The target was a sugar 3,4-ketoisomerase QdtA cupin domain-containing protein from Legionella.

Target sequence: MKDELVEIREFKSIGDDERGVTQEFSIGKNQSEFLCITRKKDTISGNNYHLGIENSLSPKRFVLLTGCIELVYRQVDSHQKHSKVLKAPCIIAIKPKVIHAVKAITDILLLECNSLADIQKDNFKVLV

Starting minibinder: NFARYMRLIEEAMELPDKVFSGEEGARRRLINLLQQIQQIIAERFNEEEQYEAINVILKIVESKSAEEQLSYLQQLKALVEEFIRRAEASQ

Backbone model:
């Protein structure tokens, strides 16, 4: 079912042999700066939204590299909460004005596809 | 805490004329001040108060004229003053 607030994309498998697996993914836009993030099981991160002023935040993109999360989210002008359980690997795109939080179900490794400066310019704290 | 919050709102209220005259950096400075204001609100006030504040903050961001933007900034100031009164009454 298509979700208008978030988009989840899978990696594409291109090789699987005795050495391991090779997979390809795209974040859909050029990006040279990333945040590499680890989180311990049972921690909660986020509780924010972005206006999407910077291209890297329209949409905001994460790459979940290891582990499992619960993504909880809602549009800023709605009280209706949504939830998805997501397993690595995947790409997660979150639209501007979508309040979101990430609960680490396991230890996780994420890439956030923006610079720190982009977040510092456009980050609005609020509980989901 | 509230002194800092009131300074942030007062600084933001000086910006609408600069934003709509096209002064470089004025809109980014306004956004930065609004982020700090919302962070304070998120730390101190309940979910419904945060919802009310977000609605006004988005109207400030989306304003089409300096007069409109200043009007919404005045509404945000009044809203936070009301939150403070509610918090003090519950002590």
């Amino acid at each position: 079912m298509k979700d208008e607030l978030v988009e989840i994309r899978e990696f594409k498998s291109i090789g699987d042999d005795e050495r391991g697996v090779t997979q390809e993914f795209s974040i859909g836009k050029n990006q040279s700066e990333f945040l590499c993030i680890t989180r311990k099981k049972d921690t909660i991160s986020g509780n924010n939204y972005h206006l999407g002023i910077e291209n890297s935040l329209s949409p905001k993109r994460f790459v979940l590299l290891t582990g499992c999360i619960e993504l909880v989210y809602r549009q800023v002008d709605s009280h209706q909460k949504h939830s998805k359980v997501l397993k690595a690997p995947c790409i997660i795109a979150i639209k501007p004005k979508v309040i979101h939080a990430v609960k680490a179900i396991t230890d996780i490794l994420l890439l956030e596809c923006n610079s720190l400066a982009d977040i510092q310019k456009d980050n609005f704290k609020v509980l989901v | 805490n509230f002194a800092r919050y009131m300074r942030l709102i007062e600084e933001a209220m000086e910006l609408p004329d600069k934003v709509f005259s096209g002064e470089e950096g004025a809109r980014r400075r306004l956004i930065n001040l609004l982020q700090q204001i919302q962070q304070i609100i998120a730390e101190r006030f309940n979910e419904e108060e945060q919802y009310e504040a977000i609605n006004v903050i988005l109207k400030i961001v989306e304003s089409k004229s300096a007069e409109e933007q200043l009007s919404y900034l005045q509404q945000l100031k009044a809203l936070v003053e009301e939150f403070i009164r509610r918090a003090e009454a519950s002590q």

All structures and effects on binding were computed rather than measured, and may be mistaken.

The first variant, Ala42Glu, scored below the starting design, which remained the template. Ala42, in binder helix 2, only grazed target Lys125 and Val126. Glutamate added a marginal contact with target Leu127 but formed no salt bridge with the lysine. These faint contacts did not explain the decline.

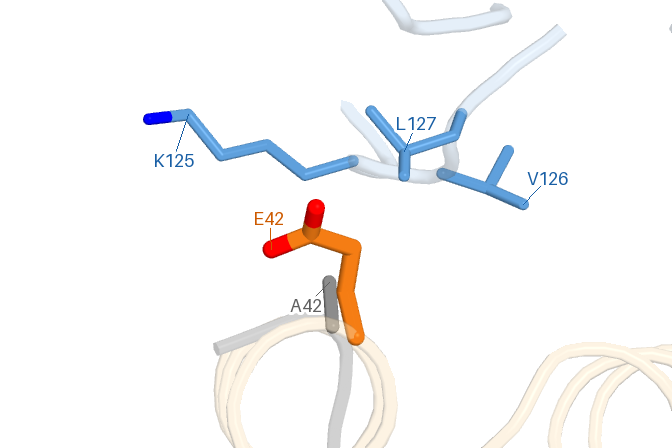
Ala42Glu is shown with the old side chain in gray, the new one in orange, and target Lys125, Val126 and Leu127 in blue. In every panel, a dashed line is a polar contact in that particular model; some don't hold up in repeat predictions, and the text doesn't count them.

With Arg28Lys and Gln38Leu together in helix 2, predicted affinity was far lower. In the template, Arg28 lay near the like charge of target Lys121, while Gln38 rested against target Tyr49 and Phe124 and hydrogen-bonded to Tyr49 and the Lys125 backbone. Lysine kept the positive charge and leucine could not make those bonds, but the variant could not be placed reliably on the target, and neither edit could be singled out.

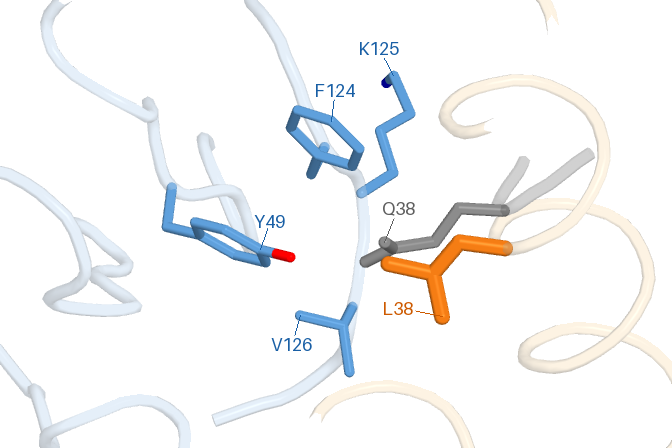
Gln38Leu is shown beside target Tyr49, Phe124, Lys125 and Val126.

The Gln35Leu variant was predicted to bind more weakly. From helix 2, Gln35 had hydrogen-bonded to the backbone of target Gln120, Asp122 and Asn123 and lain along Asp122 to Phe124. Leucine kept only the Phe124 contact, so it may have given up the bonds without offering enough in return.

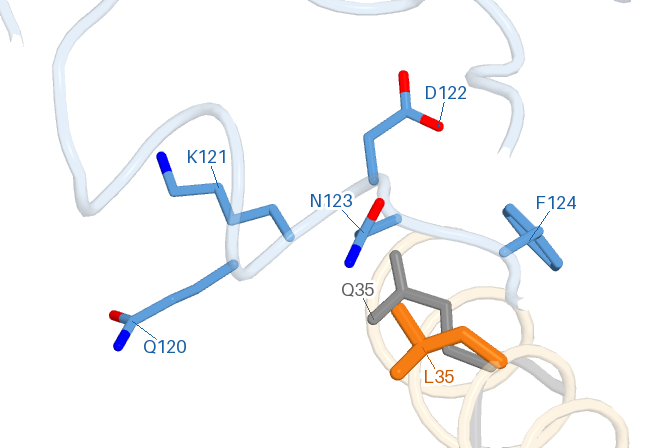
Gln35Leu is shown with target Gln120 through Phe124.

Combining Ile31Met and Gln35Tyr gave a variant that scored far below the template. Ile31, in helix 2, had sat against a hydrophobic patch of target Leu51, Ile53 and Phe124, one helical turn from binder Gln35. The longer methionine and bulky tyrosine may have fitted poorly here, but no dependable model of the complex emerged to show this.

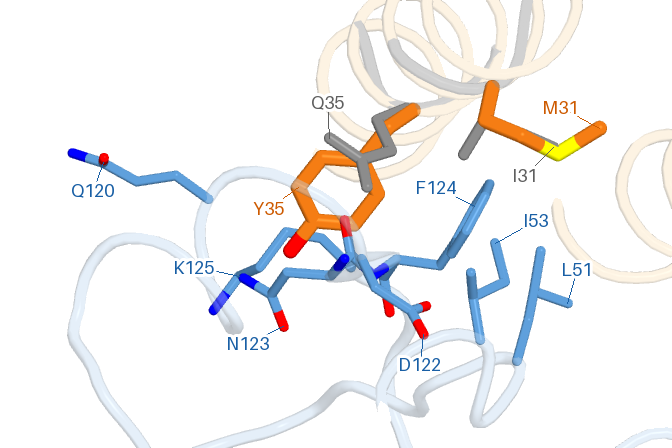
Ile31Met and Gln35Tyr are overlaid on the earlier design's pose, near target Leu51, Ile53, Asn123 and Phe124.

Tyr51Phe, in helix 3, gave higher predicted affinity, and this variant became the template. Tyrosine had leaned on target Asp77 and His79 and hydrogen-bonded to the Asp77 backbone. Phenylalanine lost the bond but kept both packing contacts and added target Ser78, suggesting that the ring mattered more to this loop than the hydroxyl.

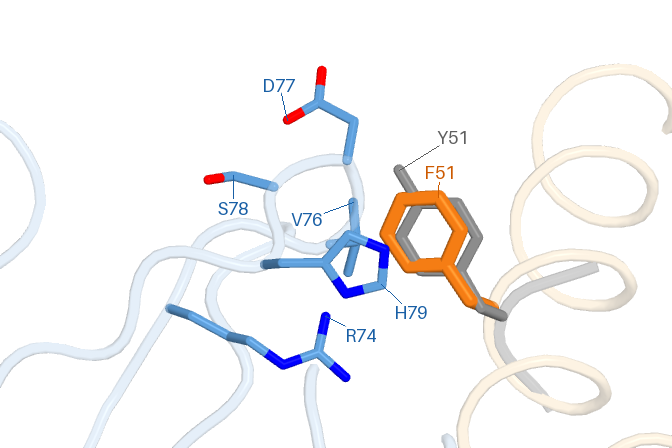
Tyr51Phe is shown beside target Asp77, Ser78 and His79.

A variant carrying Ile31Asn and Leu58Phe was predicted to bind far more weakly. In the template, Ile31 touched target Ile53 and Phe124, and Leu58 in helix 3 touched target Val76. A polar amide on the hydrophobic patch or a bulky ring beside Val76 could have been responsible, but the bound arrangement was too uncertain to interpret.

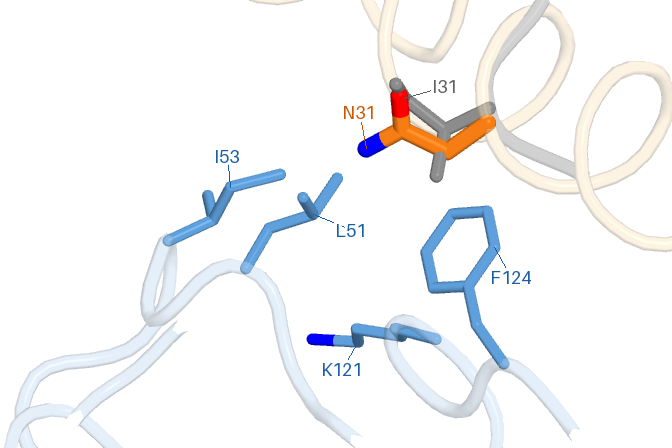
Ile31Asn is shown with target Leu51, Ile53, Lys121 and Phe124.

Ile31Gln alone scored below the template. Glutamine kept the contact with target Phe124, exchanged target Ile53 for Leu51, and hydrogen-bonded to the Lys121 backbone. Elsewhere, binder Glu47 gained a salt bridge to target Lys81. These polar gains apparently did not make up for taking a nonpolar side chain off the hydrophobic patch.

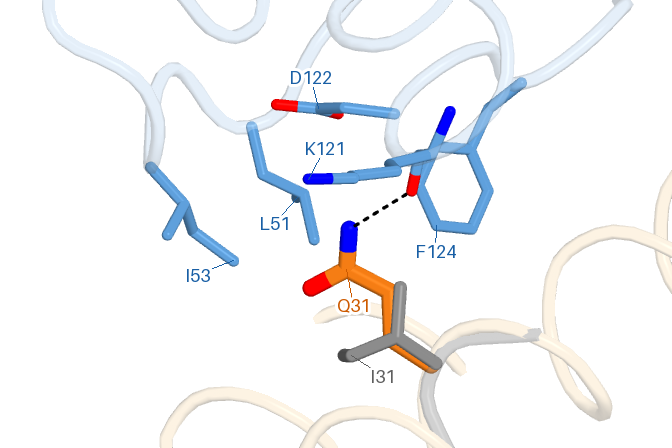
Ile31Gln is shown among target Leu51, Ile53, Lys121 and Phe124.

Predicted affinity was lower with Glu48Ser. Glu48, in helix 3, had only brushed target His79, and the shorter serine made no lasting contact with the target. The reach or charge of glutamate may have helped, though so faint a contact was thin evidence.

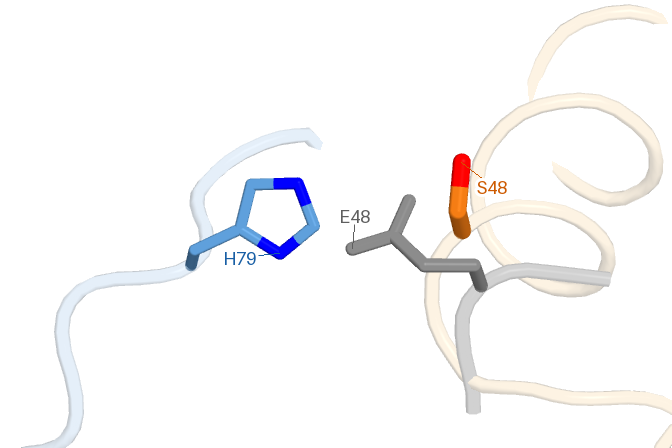
Glu48Ser is shown near target His79.

Leu34Ile, in helix 2, left predicted affinity about the same and was not kept. Isoleucine settled against target Phe124, which leucine had scarcely reached, and binder Gln50 gained a hydrogen bond to the backbone of target Leu127. The added contacts brought no evident benefit.

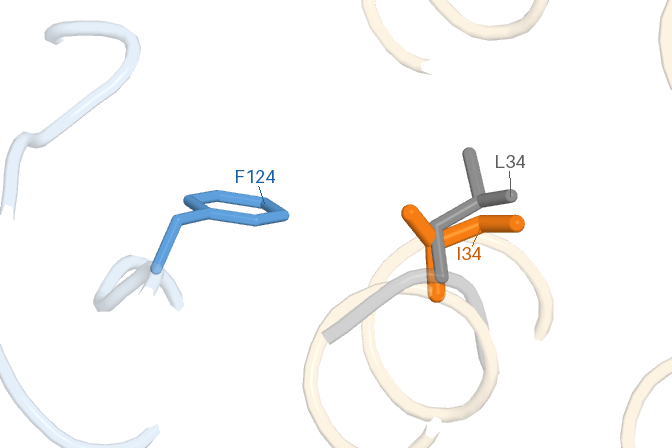
Leu34Ile is shown beside target Phe124.

The pair Gln35Ile and Gln50Pro scored about level with the template, which was retained. Isoleucine touched only target Phe124 and lost the backbone hydrogen bonds of Gln35. In helix 3, Gln50 had grazed target Val126 and Leu127, and proline grazed only Val126. Binder Arg28 gained a hydrogen bond to the target Lys121 backbone, which may have offset a loss like that seen with Gln35Leu.

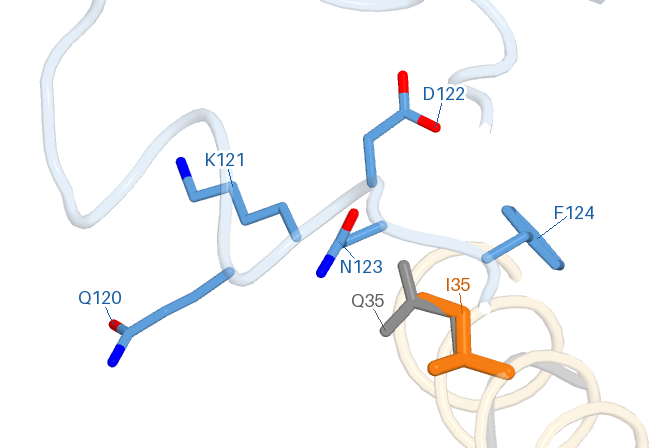
Gln35Ile is shown with target Gln120 through Phe124.

Glu47Met with the reversion Phe51Tyr gave far lower predicted affinity. In helix 3, Glu47 had been in slight contact with target Lys81, whereas uncharged methionine lay against target Leu127. The restored tyrosine touched target Ser78 and His79 but lost Asp77. Tyrosine had already scored below phenylalanine and probably contributed, but the share due to methionine was unresolved.

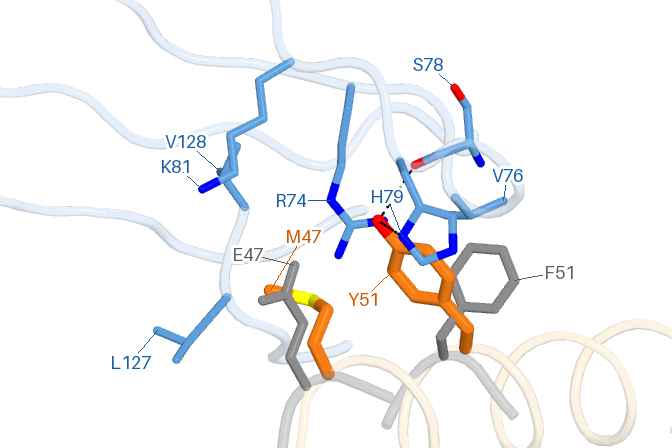
Glu47Met and Phe51Tyr are shown with target Ser78, His79, Lys81 and Leu127.

The variant with Leu34Val and Leu58Ile was predicted to bind about as tightly as the template and was not carried forward. Valine, like leucine, hardly reached target Phe124. Ile58 kept target Val76 and added Tyr49 and Leu51, while binder Ile57 gained contact with Phe124 and binder Gln35 lost its bond to the target Asp122 backbone. These conservative aliphatic exchanges appeared to be tolerated, at least together.

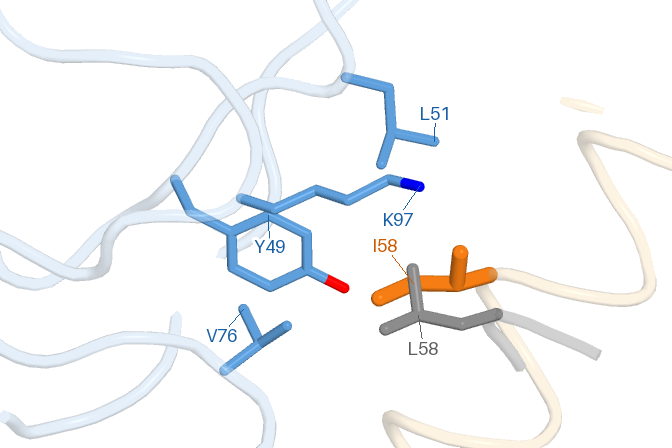
Leu58Ile is shown among target Tyr49, Leu51, Val76 and Lys97.

Gln38Trp together with Leu58Phe scored far below the template. Large rings replaced the glutamine that had engaged target Tyr49, Phe124 and Lys125 and the leucine that had met target Val76. No trustworthy binding geometry was obtained. Crowding was a plausible cause, consistent with the earlier variant containing Leu58Phe, although neither edit was tested alone.

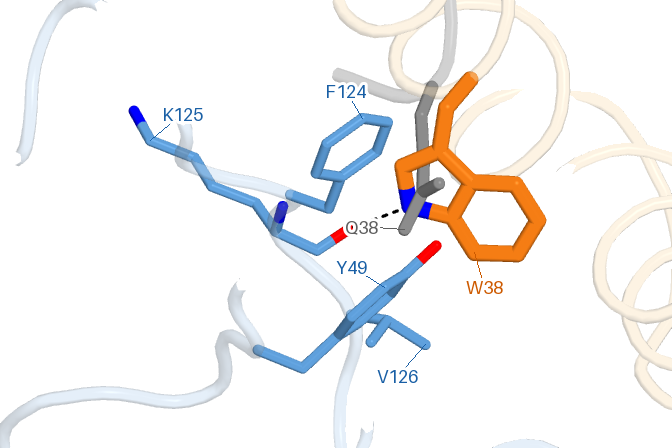
Gln38Trp is shown beside target Tyr49, Phe124, Lys125 and Val126.

With Arg28Gln and Ile54Thr, the binder was predicted to bind more tightly, and both edits entered the template. Neutral Gln28 stayed against target Lys121 and hydrogen-bonded to its backbone, plausibly relieving the repulsion between positive charges. In helix 3, the smaller Thr54 kept isoleucine's contacts with target Tyr49 and Val76 but lost Val126. Elsewhere, binder Glu47 formed a salt bridge with target Lys81, binder Gln50 met target Leu127 and bonded to its backbone, and binder Gln38 lost its bond to the target Lys125 backbone. The gain could not be assigned to either edit.

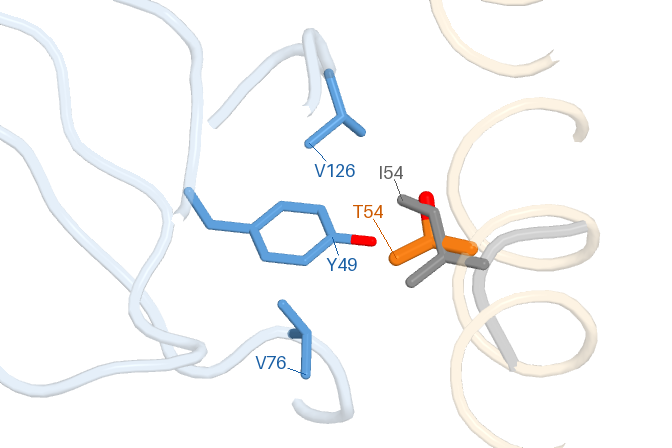
Ile54Thr is shown with target Tyr49, Val76 and Val126.

The variant combining Gln35Met and Asn55Gln scored above the template and replaced it. Methionine gave up the backbone hydrogen bonds of Gln35 but lay along target Lys121, Asp122, Asn123 and Phe124, its flexible, unbranched chain covering more of the loop than leucine or isoleucine had. In helix 3, Asn55 had only skimmed target Val76 and Asp77. Glutamine, one methylene longer, hydrogen-bonded to the Val76 backbone and rested on Asp77. Either edit, or both, could have supplied the gain.

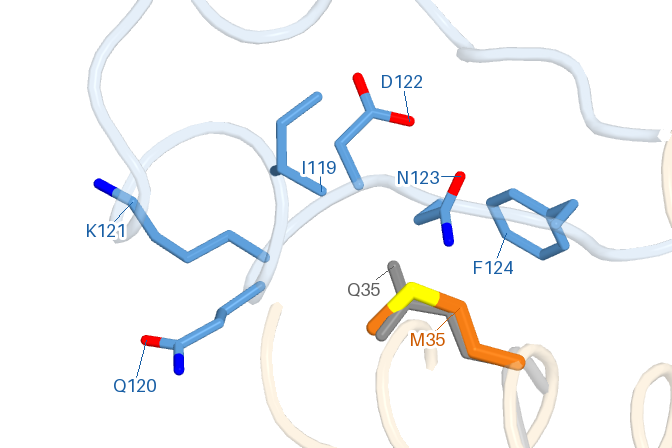
Gln35Met is shown with target Ile119 through Phe124.

Predicted affinity was lower when the reversion Gln55Asn was paired with Leu58Gly. Asparagine lost the backbone bond to target Val76 and most of the contact with Asp77. Glycine, lacking a side chain, lost leucine's packing against target Tyr49 and Val76, and may also have loosened helix 3. Both edits withdrew contact from the same region, and their effects could not be separated.

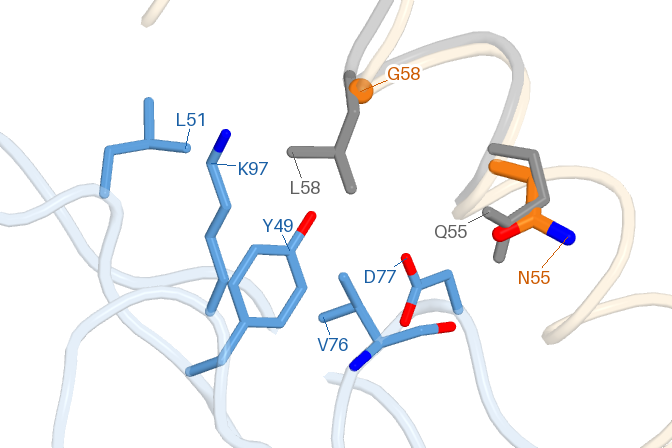
Gln55Asn and Leu58Gly are shown near target Tyr49, Val76 and Asp77.

The Gln38Ala variant was predicted to bind more tightly and became the template. Gln38 had hydrogen-bonded to target Tyr49 and pressed against Tyr49 and Phe124, whereas alanine only brushed target Phe124 and Lys125. Binder Glu48 also lost a hydrogen bond to target His79. These losses did not explain the gain. A small, helix-favoring residue may have let helix 2 sit more easily, in keeping with the far lower predicted affinity of the paired variants carrying leucine or tryptophan here.

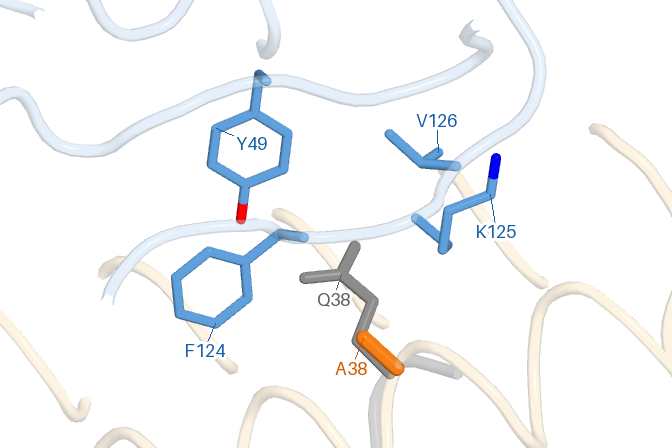
Gln38Ala is shown beside target Tyr49, Phe124, Lys125 and Val126.

This last variant was the best overall. It carried Arg28Gln, Gln35Met, Gln38Ala, Tyr51Phe, Ile54Thr and Asn55Gln, scored far above the starting design, and had a confidently predicted interface.

Final sequence: NFARYMRLIEEAMELPDKVFSGEEGARQRLINLLMQIAQIIAERFNEEEQFEATQVILKIVESKSAEEQLSYLQQLKALVEEFIRRAEASQ

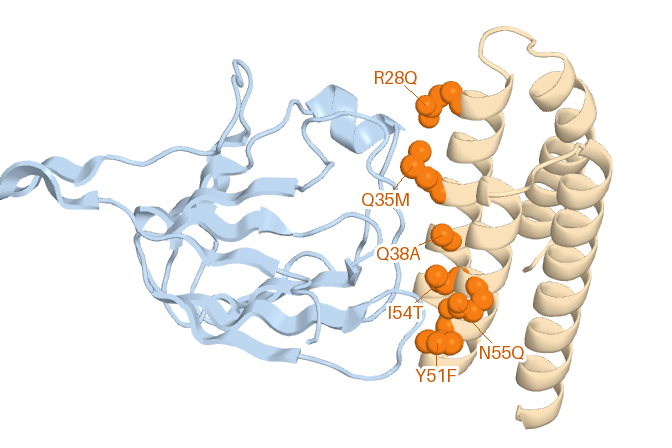
The final complex is shown with the target in pale blue, the binder in pale orange, and side chains that differ from the start as orange spheres.

On binder helix 2, the predictions favored hydrophobic Ile31 against target Ile53 and Phe124, and a small residue at position 38. They also favored neutral Gln28 beside target Lys121 and flexible Met35 along target Lys121 to Phe124, although each arrived with a second edit. Binder Gln39 and Ala42 completed this face against target Lys125.

On helix 3, they favored phenylalanine over tyrosine at position 51, against target Asp77 to His79. Binder Thr54 and an aliphatic residue at 58 covered target Tyr49 and Val76, and binder Gln55 reached the Val76 backbone, all supported only by paired edits. Binder Glu47 and Glu62 formed salt bridges with target Lys81 and Lys97, respectively, and binder Gln50 bonded to the target Leu127 backbone. The binder's unedited Ile57 and Val61 supplied nonpolar contacts to target Phe124 and Leu51.

The predictions disfavored a polar amide at binder position 31, leucine at 35, glutamate at 42 and serine at 48. In paired edits, they also disfavored aromatic rings at 35, 38 or 58 and glycine at 58. Overall, they appeared to favor side chains of suitable size and shape over additional hydrogen bonds.